# Mutating a minibinder against a Metallosphaera oxidoreductase

The target is an FAD-dependent oxidoreductase from Metallosphaera, possibly a single domain of it, and the binder is a helical miniprotein of 78 residues.

Target sequence: MQKVIVIGGGITGLLVSYYLGGSPTVIEMNSTPKNSLNSLWTVIPPLCGELREICDSSAREYQALGSELGTRTSWKEVIRVPPRGDKILSKKETKEIEPMLEVESEVLGKALHIHGEALLNRLGRNVLREKVVGLSVEKDEVIGLKTDRGSIKGDIYIFAIGSDEQGLFRDLVEIKSYKGHVVVSPPLGIRNVLILDDRLGVEGFDYALLNGDSYISNDPQVEMEQVEKTLQVFTKYLKRQIEPKEIRVGFRSVSKTGLPIADKIFENAVLVTGYRFGWALAPYLAKEAIKLAGIQ

Starting binder: SDEEADRAYEELFDAIEKFLPPDSNEAYTLYFEILRYARRKNNAKLFYRVYNALQKKDPSPKLKRQVERARELFLKKQ

Modelled complex:
């Protein structure tokens, strides 16, 4: 029986473990999977470009997972302001589907909002809180992991590390880390996924999440200028004051091409990463990693 | 830079050939590192320089399969 080690306890790594029946050991250096937690928790297929069909499939997968695991999901329309396409909703038509908006809009399609924290908690099994600091390699095989607490050995290694913060694969792949802020708010009364100017917002079950800033940085500190810009956009369109409960900082991996990376980097090791909307591609990348690793 | 990295890996290959026992685990570990680098950078000249050197060796069946998989992966990515 092959021992599988998953490196990275974000949504992709946890889905690898889940699809393998929870048997893998998952190694995560943070006490929480910060980058997966510090996101919009929403799969928005209209924004996936040429990968839209994969994102549509992922949304259905998350709905099925939510039903199976008893965690909440909600389908929503995606509304863009200002409209950019041919099918423009009048102010009156927009207000019928989103009462707080008094502007013209465009409906882009459907999205799935996921209670991300609840799902991550239900998927989190057999997780070791350790930091992988190096690999022991012999010929074309990983023969062990060096961690801040010792060494860990398995037969197959799946690296689902997001932005590669430690640079373990800096010489093998080109990944840029993009910083963004998520404003956590009490419910705002919005019904749909809103794309307002260059910012995104969604209301979940007892919260709202607002984000949309994106720039290259490794600095984990909150930059209030970016938060204030997000708040200004939503205040402008919703015509109400927004009282943040929390500001989260997340880092997104983006490959040079903007497309995901899934690659067998050693005889017994796979790397998956490199897509800005990590939740949207995670089910696909998890299944691709299992396939590339030759499991089952 | 890519040019500096390419040169460094070519020098590494020369050093392996000159200074390491030809069938040592250390030599093979470094050969595979160069093959992976060359594939990621689409550097066919470096890739086949190393691959052809490995073809002159008499490795175990497992190593032979691993070398051929490296070639297959290189061609697939082209």
């Amino acid at each position: 029986m092959q021992k599988v080690i998953v490196i990275g306890g974000g949504i992709t790594g946890l889905l690898v473990s889940y699809y393998l029946g929870g048997s893998p050991t998952v190694i995560e250096m943070n006490s929480t999977p910060k980058n997966s937690l510090n996101s919009l928790w929403t799969v928005i297929p209209p924004l996936c470009g040429e990968l839209r069909e994969i994102c549509d499939s992922s949304a259905r997968e998350y709905q099925a997972l939510g039903s199976e695991l008893g965690t909440r999901t909600s389908w929503k329309e995606v509304i863009r302001v200002p409209p950019r396409g041919d099918k423009i909703l009048s102010k009156k038509e927009t207000k019928e589907i989103e009462p707080m908006l008094e502007v013209e809009s465009e409906v882009l399609g459907k999205a799935l909002h996921i209670h991300g924290e609840a799902l991550l908690n239900r998927l989190g099994r057999n997780v070791l809180r350790e930091k992988v600091v190096g690999l022991s390699v012999e010929k074309d095989e990983v023969i062990g992991l060096k961690t801040d607490r010792g060494s860990i050995k398995g037969d197959i290694y799946i690296f689902a590390i997001g932005s590669d913060e430690q640079g373990l694969f800096r010489d093998l792949v080109e990944i840029k880390s993009y910083k963004g802020h998520v404003v956590v708010s009490p419910p705002l009364g919005i019904r749909n996924v809103l794309i307002l100017d260059d910012r995104l917002g969604v209301e979940g079950f007892d919260y709202a999440l607002l984000n949309g800033d994106s720039y290259i940085s490794n600095d984990p500190q909150v930059e209030m200028e970016q938060v204030e810009k997000t708040l200004q956009v939503f205040t402008k369109y919703l015509k109400r004051q927004i009282e943040p409960k929390e500001i989260r900082v997340g880092f997104r991996s983006v490959s040079k091409t903007g497309l995901p990376i899934a690659d067998k980097i050693f005889e017994n090791a796979v790397l998956v990463t490199g897509y800005r909307f990590g939740w949207a591609l995670a089910p696909y990348l998890a299944k691709e990693a299992i396939k590339l690793a030759g499991i089952q | 830079s890519d040019e500096e990295a390419d040169r460094a890996y070519e020098e590494l290959f020369d050093a392996i050939e000159k200074f390491l026992p030809p069938d040592s685990n250390e030599a093979y570990t470094l050969y595979f590192e160069i093959l992976r680098y060359a594939r990621r950078k689409n550097n066919a000249k470096l890739f086949y320089r190393v691959y052809n050197a490995l073809q002159k060796k008499d490795p175990s069946p497992k190593l032979k399969r691993q070398v051929e998989r490296a070639r297959e992966l290189f061609l697939k990515k082209q």

The site spans two highly charged stretches of the target, Val137 to Glu141 and Asp263 to Glu267, with hydrophobic surface at Leu172 and Phe266. The starting binder meets it with helices 2 and 4.

Every structure and binding effect here is computed, not measured. Each trial mutates the best design so far, called the parent.

## Trial 1: p.Asn25Trp and p.Phe32Asn

Per the model, p.Asn25Trp with p.Phe32Asn probably lowers affinity for the target. In the parent's helix 2, Asn25 hydrogen-bonds to target Glu138 and Lys139, while Phe32 rests against Lys139 and Asp140.

The variant cannot be placed reliably on the target. Losing either the small polar amide or the aromatic ring could be responsible, and neither mutation is kept.

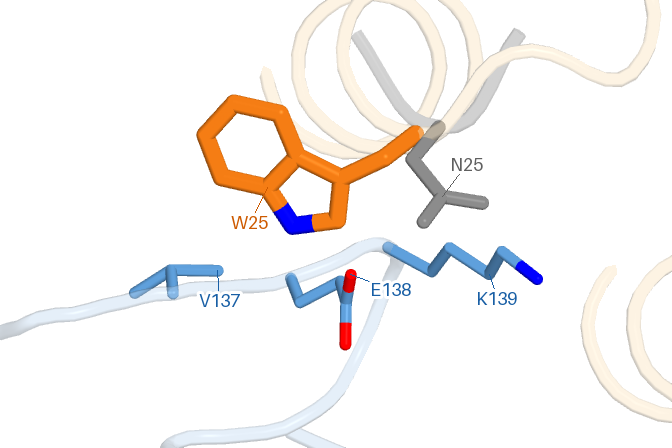
The p.Asn25Trp mutation laid onto the parent's pose, with the old side chain gray, the new one orange, and target Val137, Glu138 and Lys139 blue. Only one of the repeated predictions is pictured each time, with dashes for its possible hydrogen bonds; some don't hold up in repeat predictions, and the text doesn't count them.

## Trial 2: p.Arg40Leu and p.Lys62Glu

Within the binder, p.Arg40Leu and p.Lys62Glu together increase predicted affinity. On helix 2, Leu40 keeps the arginine's contact with target Leu172 and adds Asp263. On helix 4, Glu62 gives up a salt bridge to target Glu141 and puts a like charge beside it.

Elsewhere, binder Asp2 gains a salt bridge to target Lys256, and binder Tyr28 loses touch with Lys139. A hydrophobic neighbor for Leu172 plausibly outweighs the repulsion, though neither mutation is tested alone. Both carry forward.

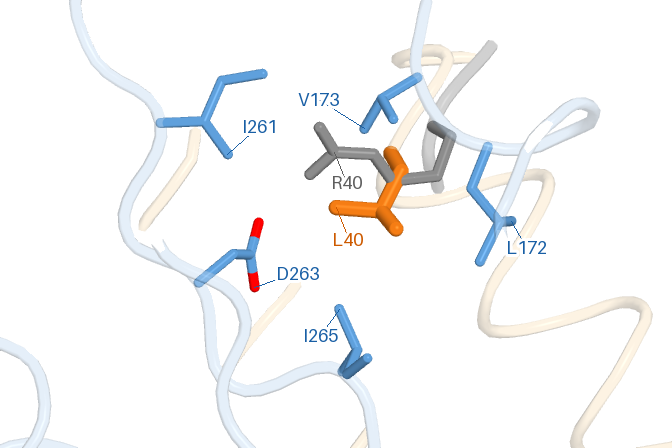
The p.Arg40Leu mutation beside target Leu172, Asp263 and Ile265.

## Trial 3: p.Thr29Tyr and p.Arg36Phe

For the variant with p.Thr29Tyr and p.Arg36Phe, predicted binding deteriorates sharply. In the parent's helix 2, Thr29 touches target Val137 and hydrogen-bonds to the Lys139 backbone. Binder Arg36 forms a salt bridge with Asp140 while lying against Leu172, Ile265 and Phe266.

No dependable complex emerges. Phenylalanine cannot replace the salt bridge, and tyrosine may be too large so near the target's backbone. The parent stays.

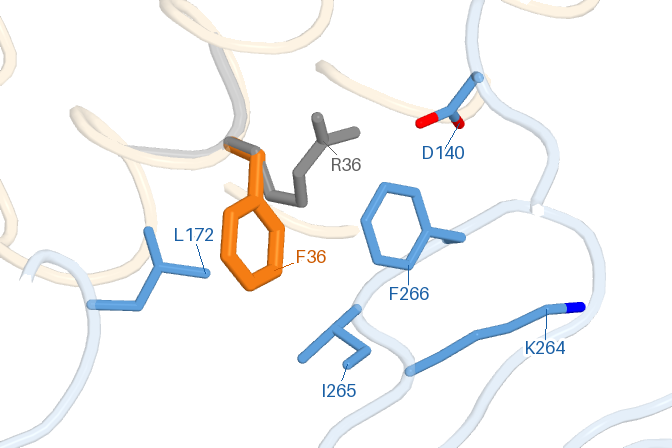
The p.Arg36Phe mutation laid onto the parent's pose, near target Asp140, Leu172 and Phe266.

## Trial 4: p.Thr29Tyr and p.Glu62Lys

With p.Thr29Tyr and p.Glu62Lys, the binder is expected to bind far more weakly than the parent. Its position on the target is again uncertain.

Lys62 simply restores the residue that originally paired with target Glu141, so suspicion falls on Tyr29, common to this trial and the previous one. It probably disrupts the close backbone hydrogen bond that threonine makes. Both mutations are dropped.

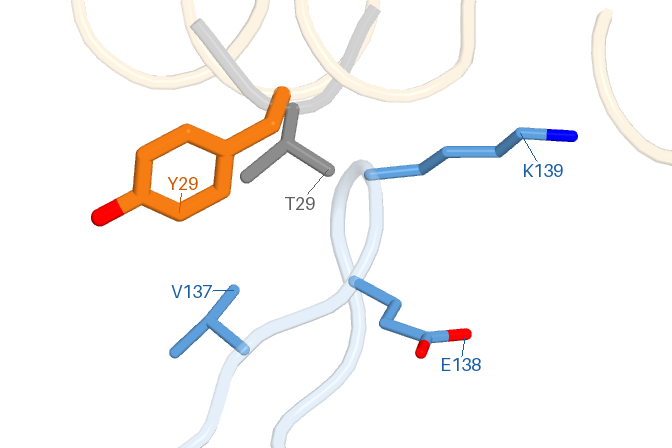
The p.Thr29Tyr mutation beside target Val137, Glu138 and Lys139.

## Trial 5: p.Leu40Met

The p.Leu40Met substitution enhances modelled affinity. Met40 touches the same target residues as leucine, Leu172 and Asp263, while Tyr9 on binder helix 1 gains a contact with target Asp171.

This mutation comes alone, so the credit is its own. Methionine's longer, more flexible chain may fit the surface better and let helix 1 settle against the target. It joins the parent.

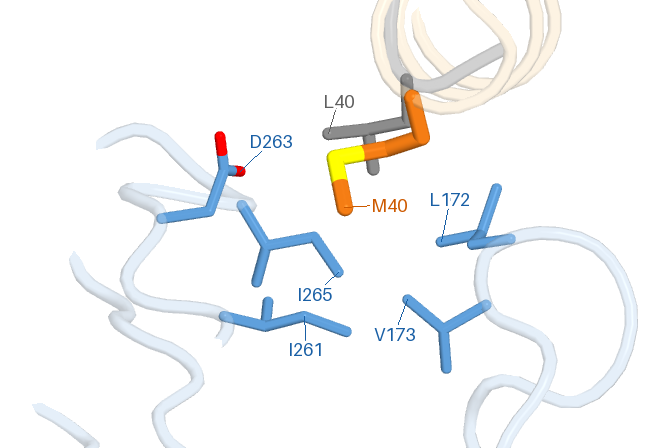
The p.Leu40Met mutation with target Leu172, Asp263 and Ile265.

## Trial 6: p.Leu63Val and p.Ala70Asn

The prediction for p.Leu63Val with p.Ala70Asn is a gain in binding. Both sit on helix 4. Val63 preserves leucine's contact with target Lys139, and Asn70 hydrogen-bonds to target Asp140, where alanine had no lasting contact.

Binder Arg36 also gains a hydrogen bond to the backbone of target Ile265, which Met40 now touches too. Binder Asn25 and Tyr37 lose their packing against Lys139 and Leu172, respectively. The added hydrogen bonds are a likely explanation, but the smaller valine may contribute. Both mutations are kept.

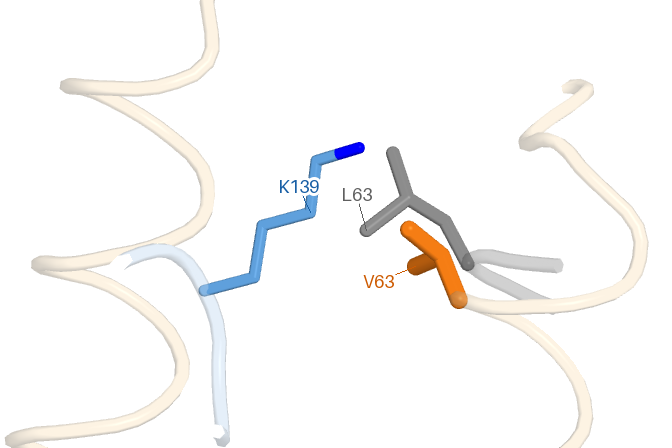
The p.Leu63Val mutation next to target Lys139.

## Trial 7: p.Gln66Asp and p.Lys77Ala

Per the model, p.Gln66Asp with p.Lys77Ala probably lowers affinity a great deal. On the parent's helix 4, Gln66 lies against target Asp140 and Glu267, and Lys77 forms a salt bridge with Asp263.

The variant has no trustworthy placement, but charge suggests a reason: one mutation sets an acid between two target acids, and the other removes a complementary positive charge. Neither is retained.

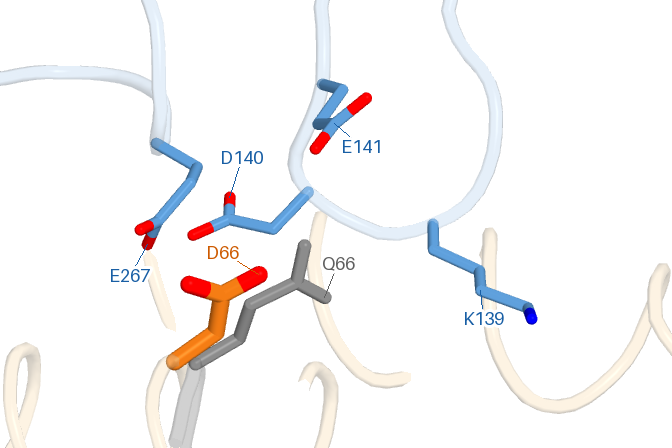
The p.Gln66Asp mutation laid onto the parent's pose, among target Asp140, Glu141 and Glu267.

## Trial 8: p.Phe32His and p.Arg39His

Together, p.Phe32His and p.Arg39His greatly decrease the binder's computed affinity. In the parent's helix 2, Phe32 covers target Lys139 and Asp140, while Arg39 pairs with Asp263 and hydrogen-bonds to the Lys264 backbone.

No clear binding mode remains. Histidine is more polar than phenylalanine and, unlike arginine, short and mostly uncharged, so either replacement could hurt. The parent is unchanged.

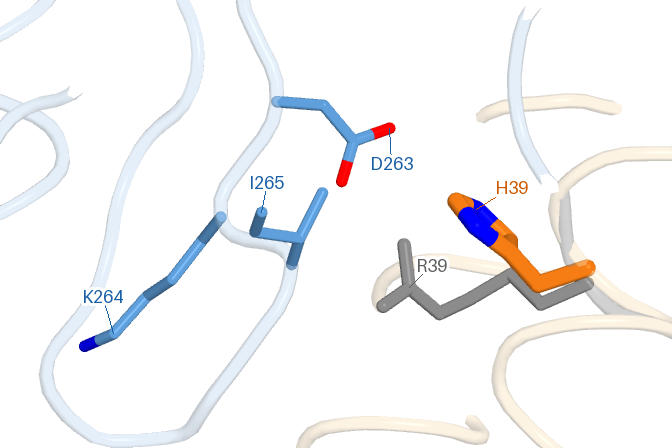
The p.Arg39His mutation laid onto the parent's pose, by target Asp263, Lys264 and Ile265.

## Trial 9: p.Ala44Lys, p.Asp58Asn and p.Glu62Lys

For the variant combining p.Ala44Lys, p.Asp58Asn and p.Glu62Lys, predicted binding improves. The parent's Glu62 by now pairs with target Lys139 but still sits near Glu141. Lys62 exchanges that mixed arrangement for a salt bridge to Glu141.

Binder Gln66 adds a hydrogen bond to Glu141, and Tyr37 regains target Leu172. Binder Arg69 leaves the like-charged target Lys264, though Arg39 loses its bridge to Asp263.

Positions 44, in helix 3, and 58, in a loop, make no consistent target contact before or after. All three mutations make the binder more positive, which may suit this acidic site, and all carry forward.

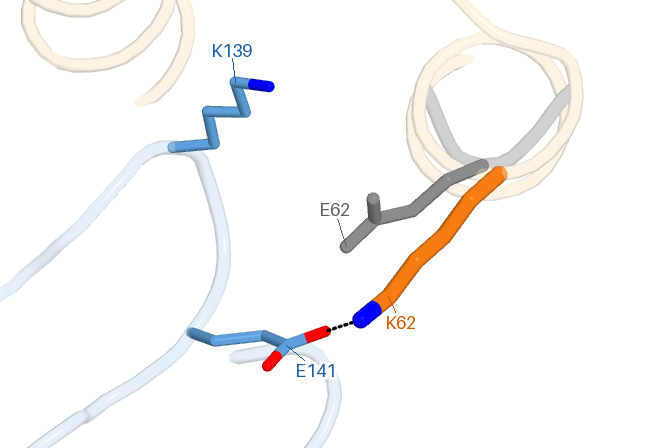
The p.Glu62Lys mutation with target Lys139 and Glu141.

## Trial 10: p.Pro21Asp, p.Tyr37His and p.Met40Arg

With p.Pro21Asp, p.Tyr37His and p.Met40Arg, the binder is predicted to bind much more weakly than the parent. There, Tyr37 leans on target Asp171 and Leu172, and Met40 on Leu172, Asp263 and Ile265. Pro21 lies in a loop with no stable target contact.

The variant's pose is unresolved. Making two neighbors of Leu172 more polar probably weakens a hydrophobic cluster, and losing proline may loosen the loop. None is kept.

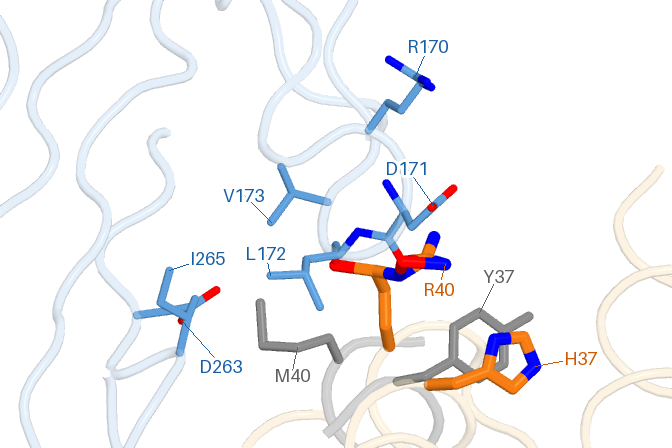
The p.Met40Arg and p.Tyr37His mutations around target Asp171, Leu172, Asp263 and Ile265.

## Trial 11: p.Met40Arg and p.Gln66Leu

The p.Met40Arg and p.Gln66Leu substitutions strongly reduce expected affinity, leaving no convincing complex. Arginine again brings charge to the patch at target Leu172 and Ile265, while leucine cannot reproduce Gln66's hydrogen bond to target Glu141.

The starting binder does dock with Arg40, so arginine alone may not explain a loss this large. The parent stands.

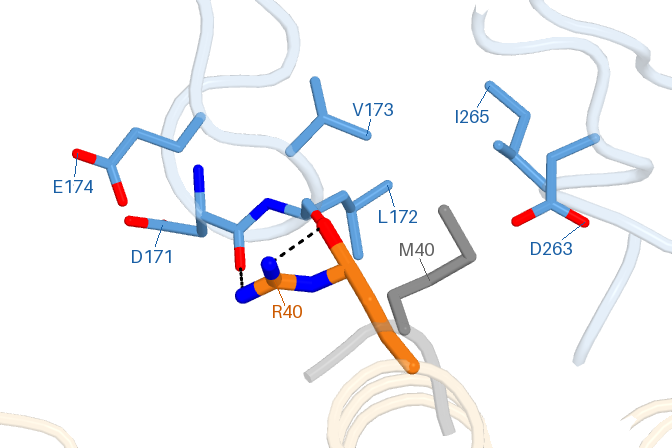
The p.Met40Arg mutation near target Leu172, Asp263 and Ile265.

## Trial 12: p.Phe32Glu

The computed verdict on p.Phe32Glu is a large loss of binding. The ring that lay across target Lys139 and Asp140 is gone, and the variant finds no reliable pose.

This single mutation shows that position 32 matters by itself. Glutamate might have paired with Lys139, but lost packing and repulsion from Asp140 probably dominate. Phe32 stays.

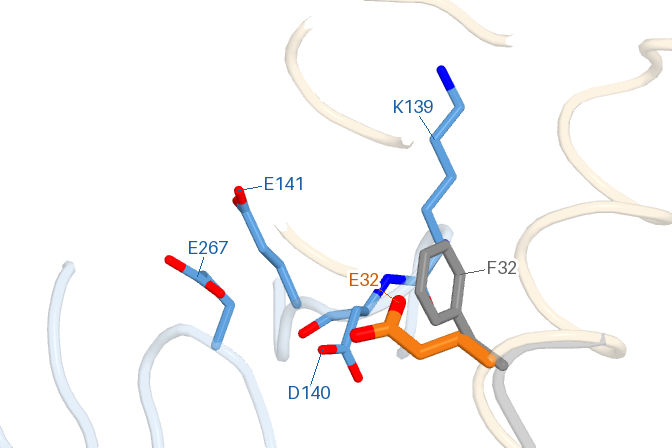
The p.Phe32Glu mutation laid onto the parent's pose, near target Lys139, Asp140 and Glu141.

## Trial 13: p.Pro59Ala

Per the model, p.Pro59Ala probably leaves affinity about the same. Neither residue at this loop position holds a contact with the target. Binder Tyr28 regains its contact with target Lys139, without evident benefit, and the parent keeps its proline.

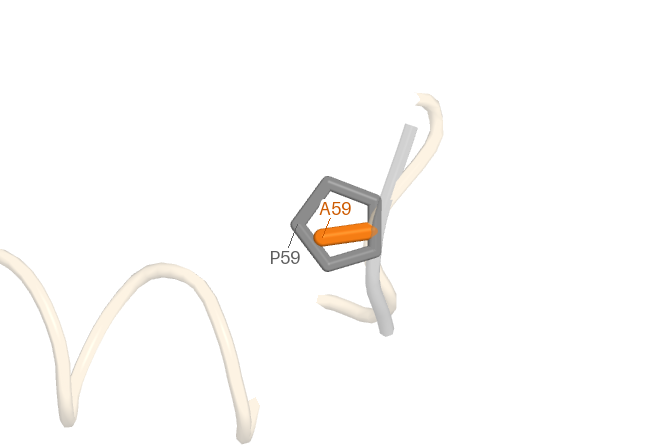
The p.Pro59Ala mutation, with no target residue close enough to draw.

## Trial 14: p.Phe32Ile and p.Lys62Ser

Within the binder, p.Phe32Ile and p.Lys62Ser sharply decrease predicted affinity, and the bound position becomes uncertain. Isoleucine is hydrophobic, but its branched shape may not cover target Lys139 and Asp140 as a flat ring does. Serine gives up the salt bridge to target Glu141. The effects cannot be separated, and neither mutation is kept.

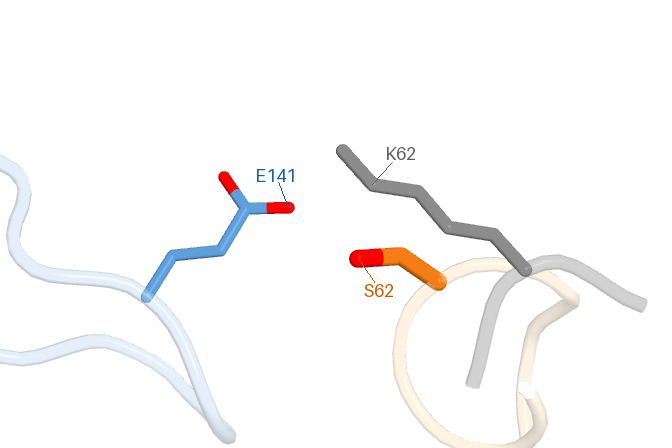
The p.Lys62Ser mutation laid onto the parent's pose, beside target Glu141.

## The resulting design

The best design comes from trial 9 and is predicted to bind far better than the start, with a confidently modelled interface. It carries p.Arg40Met, p.Ala44Lys, p.Asp58Asn, p.Leu63Val and p.Ala70Asn, with position 62 back at its original lysine.

Final binder: SDEEADRAYEELFDAIEKFLPPDSNEAYTLYFEILRYARMKNNKKLFYRVYNALQKKNPSPKVKRQVERNRELFLKKQ

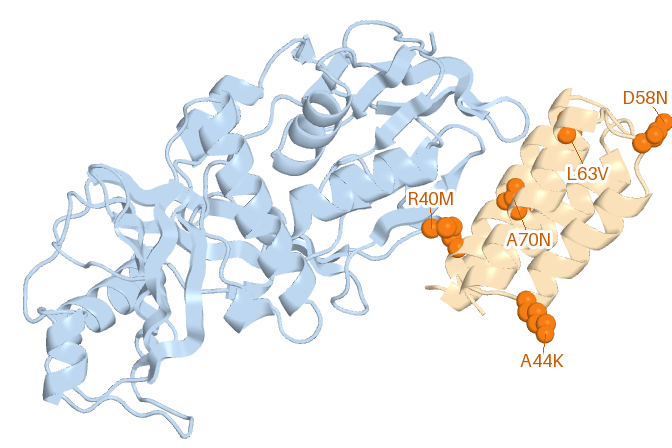
The whole final complex, with the target pale blue, the binder pale orange, and side chains that differ from the start as orange spheres.

## What this target wants

On binder helix 2, the predictions favor phenylalanine at 32, across target Lys139 and Asp140, and a flexible hydrophobic residue at 40, where methionine beats leucine beside Leu172. Single mutations support both choices. Combined mutations suggest keeping a small hydrogen-bonding threonine at 29, arginines at 36 and 39 to reach target Asp140 and the backbone, and tyrosine at 37 against Leu172.

On helix 4, they favor positive charges and neutral amides facing the target's acids: Lys62 and Gln66 at Glu141, Arg69 at Glu267, and Asn70 at Asp140. None of these is tested in isolation.

The predictions argue against an acid at 32 and, less directly, against an acid or leucine at 66, a bulky ring at 29, and more polar residues around target Leu172.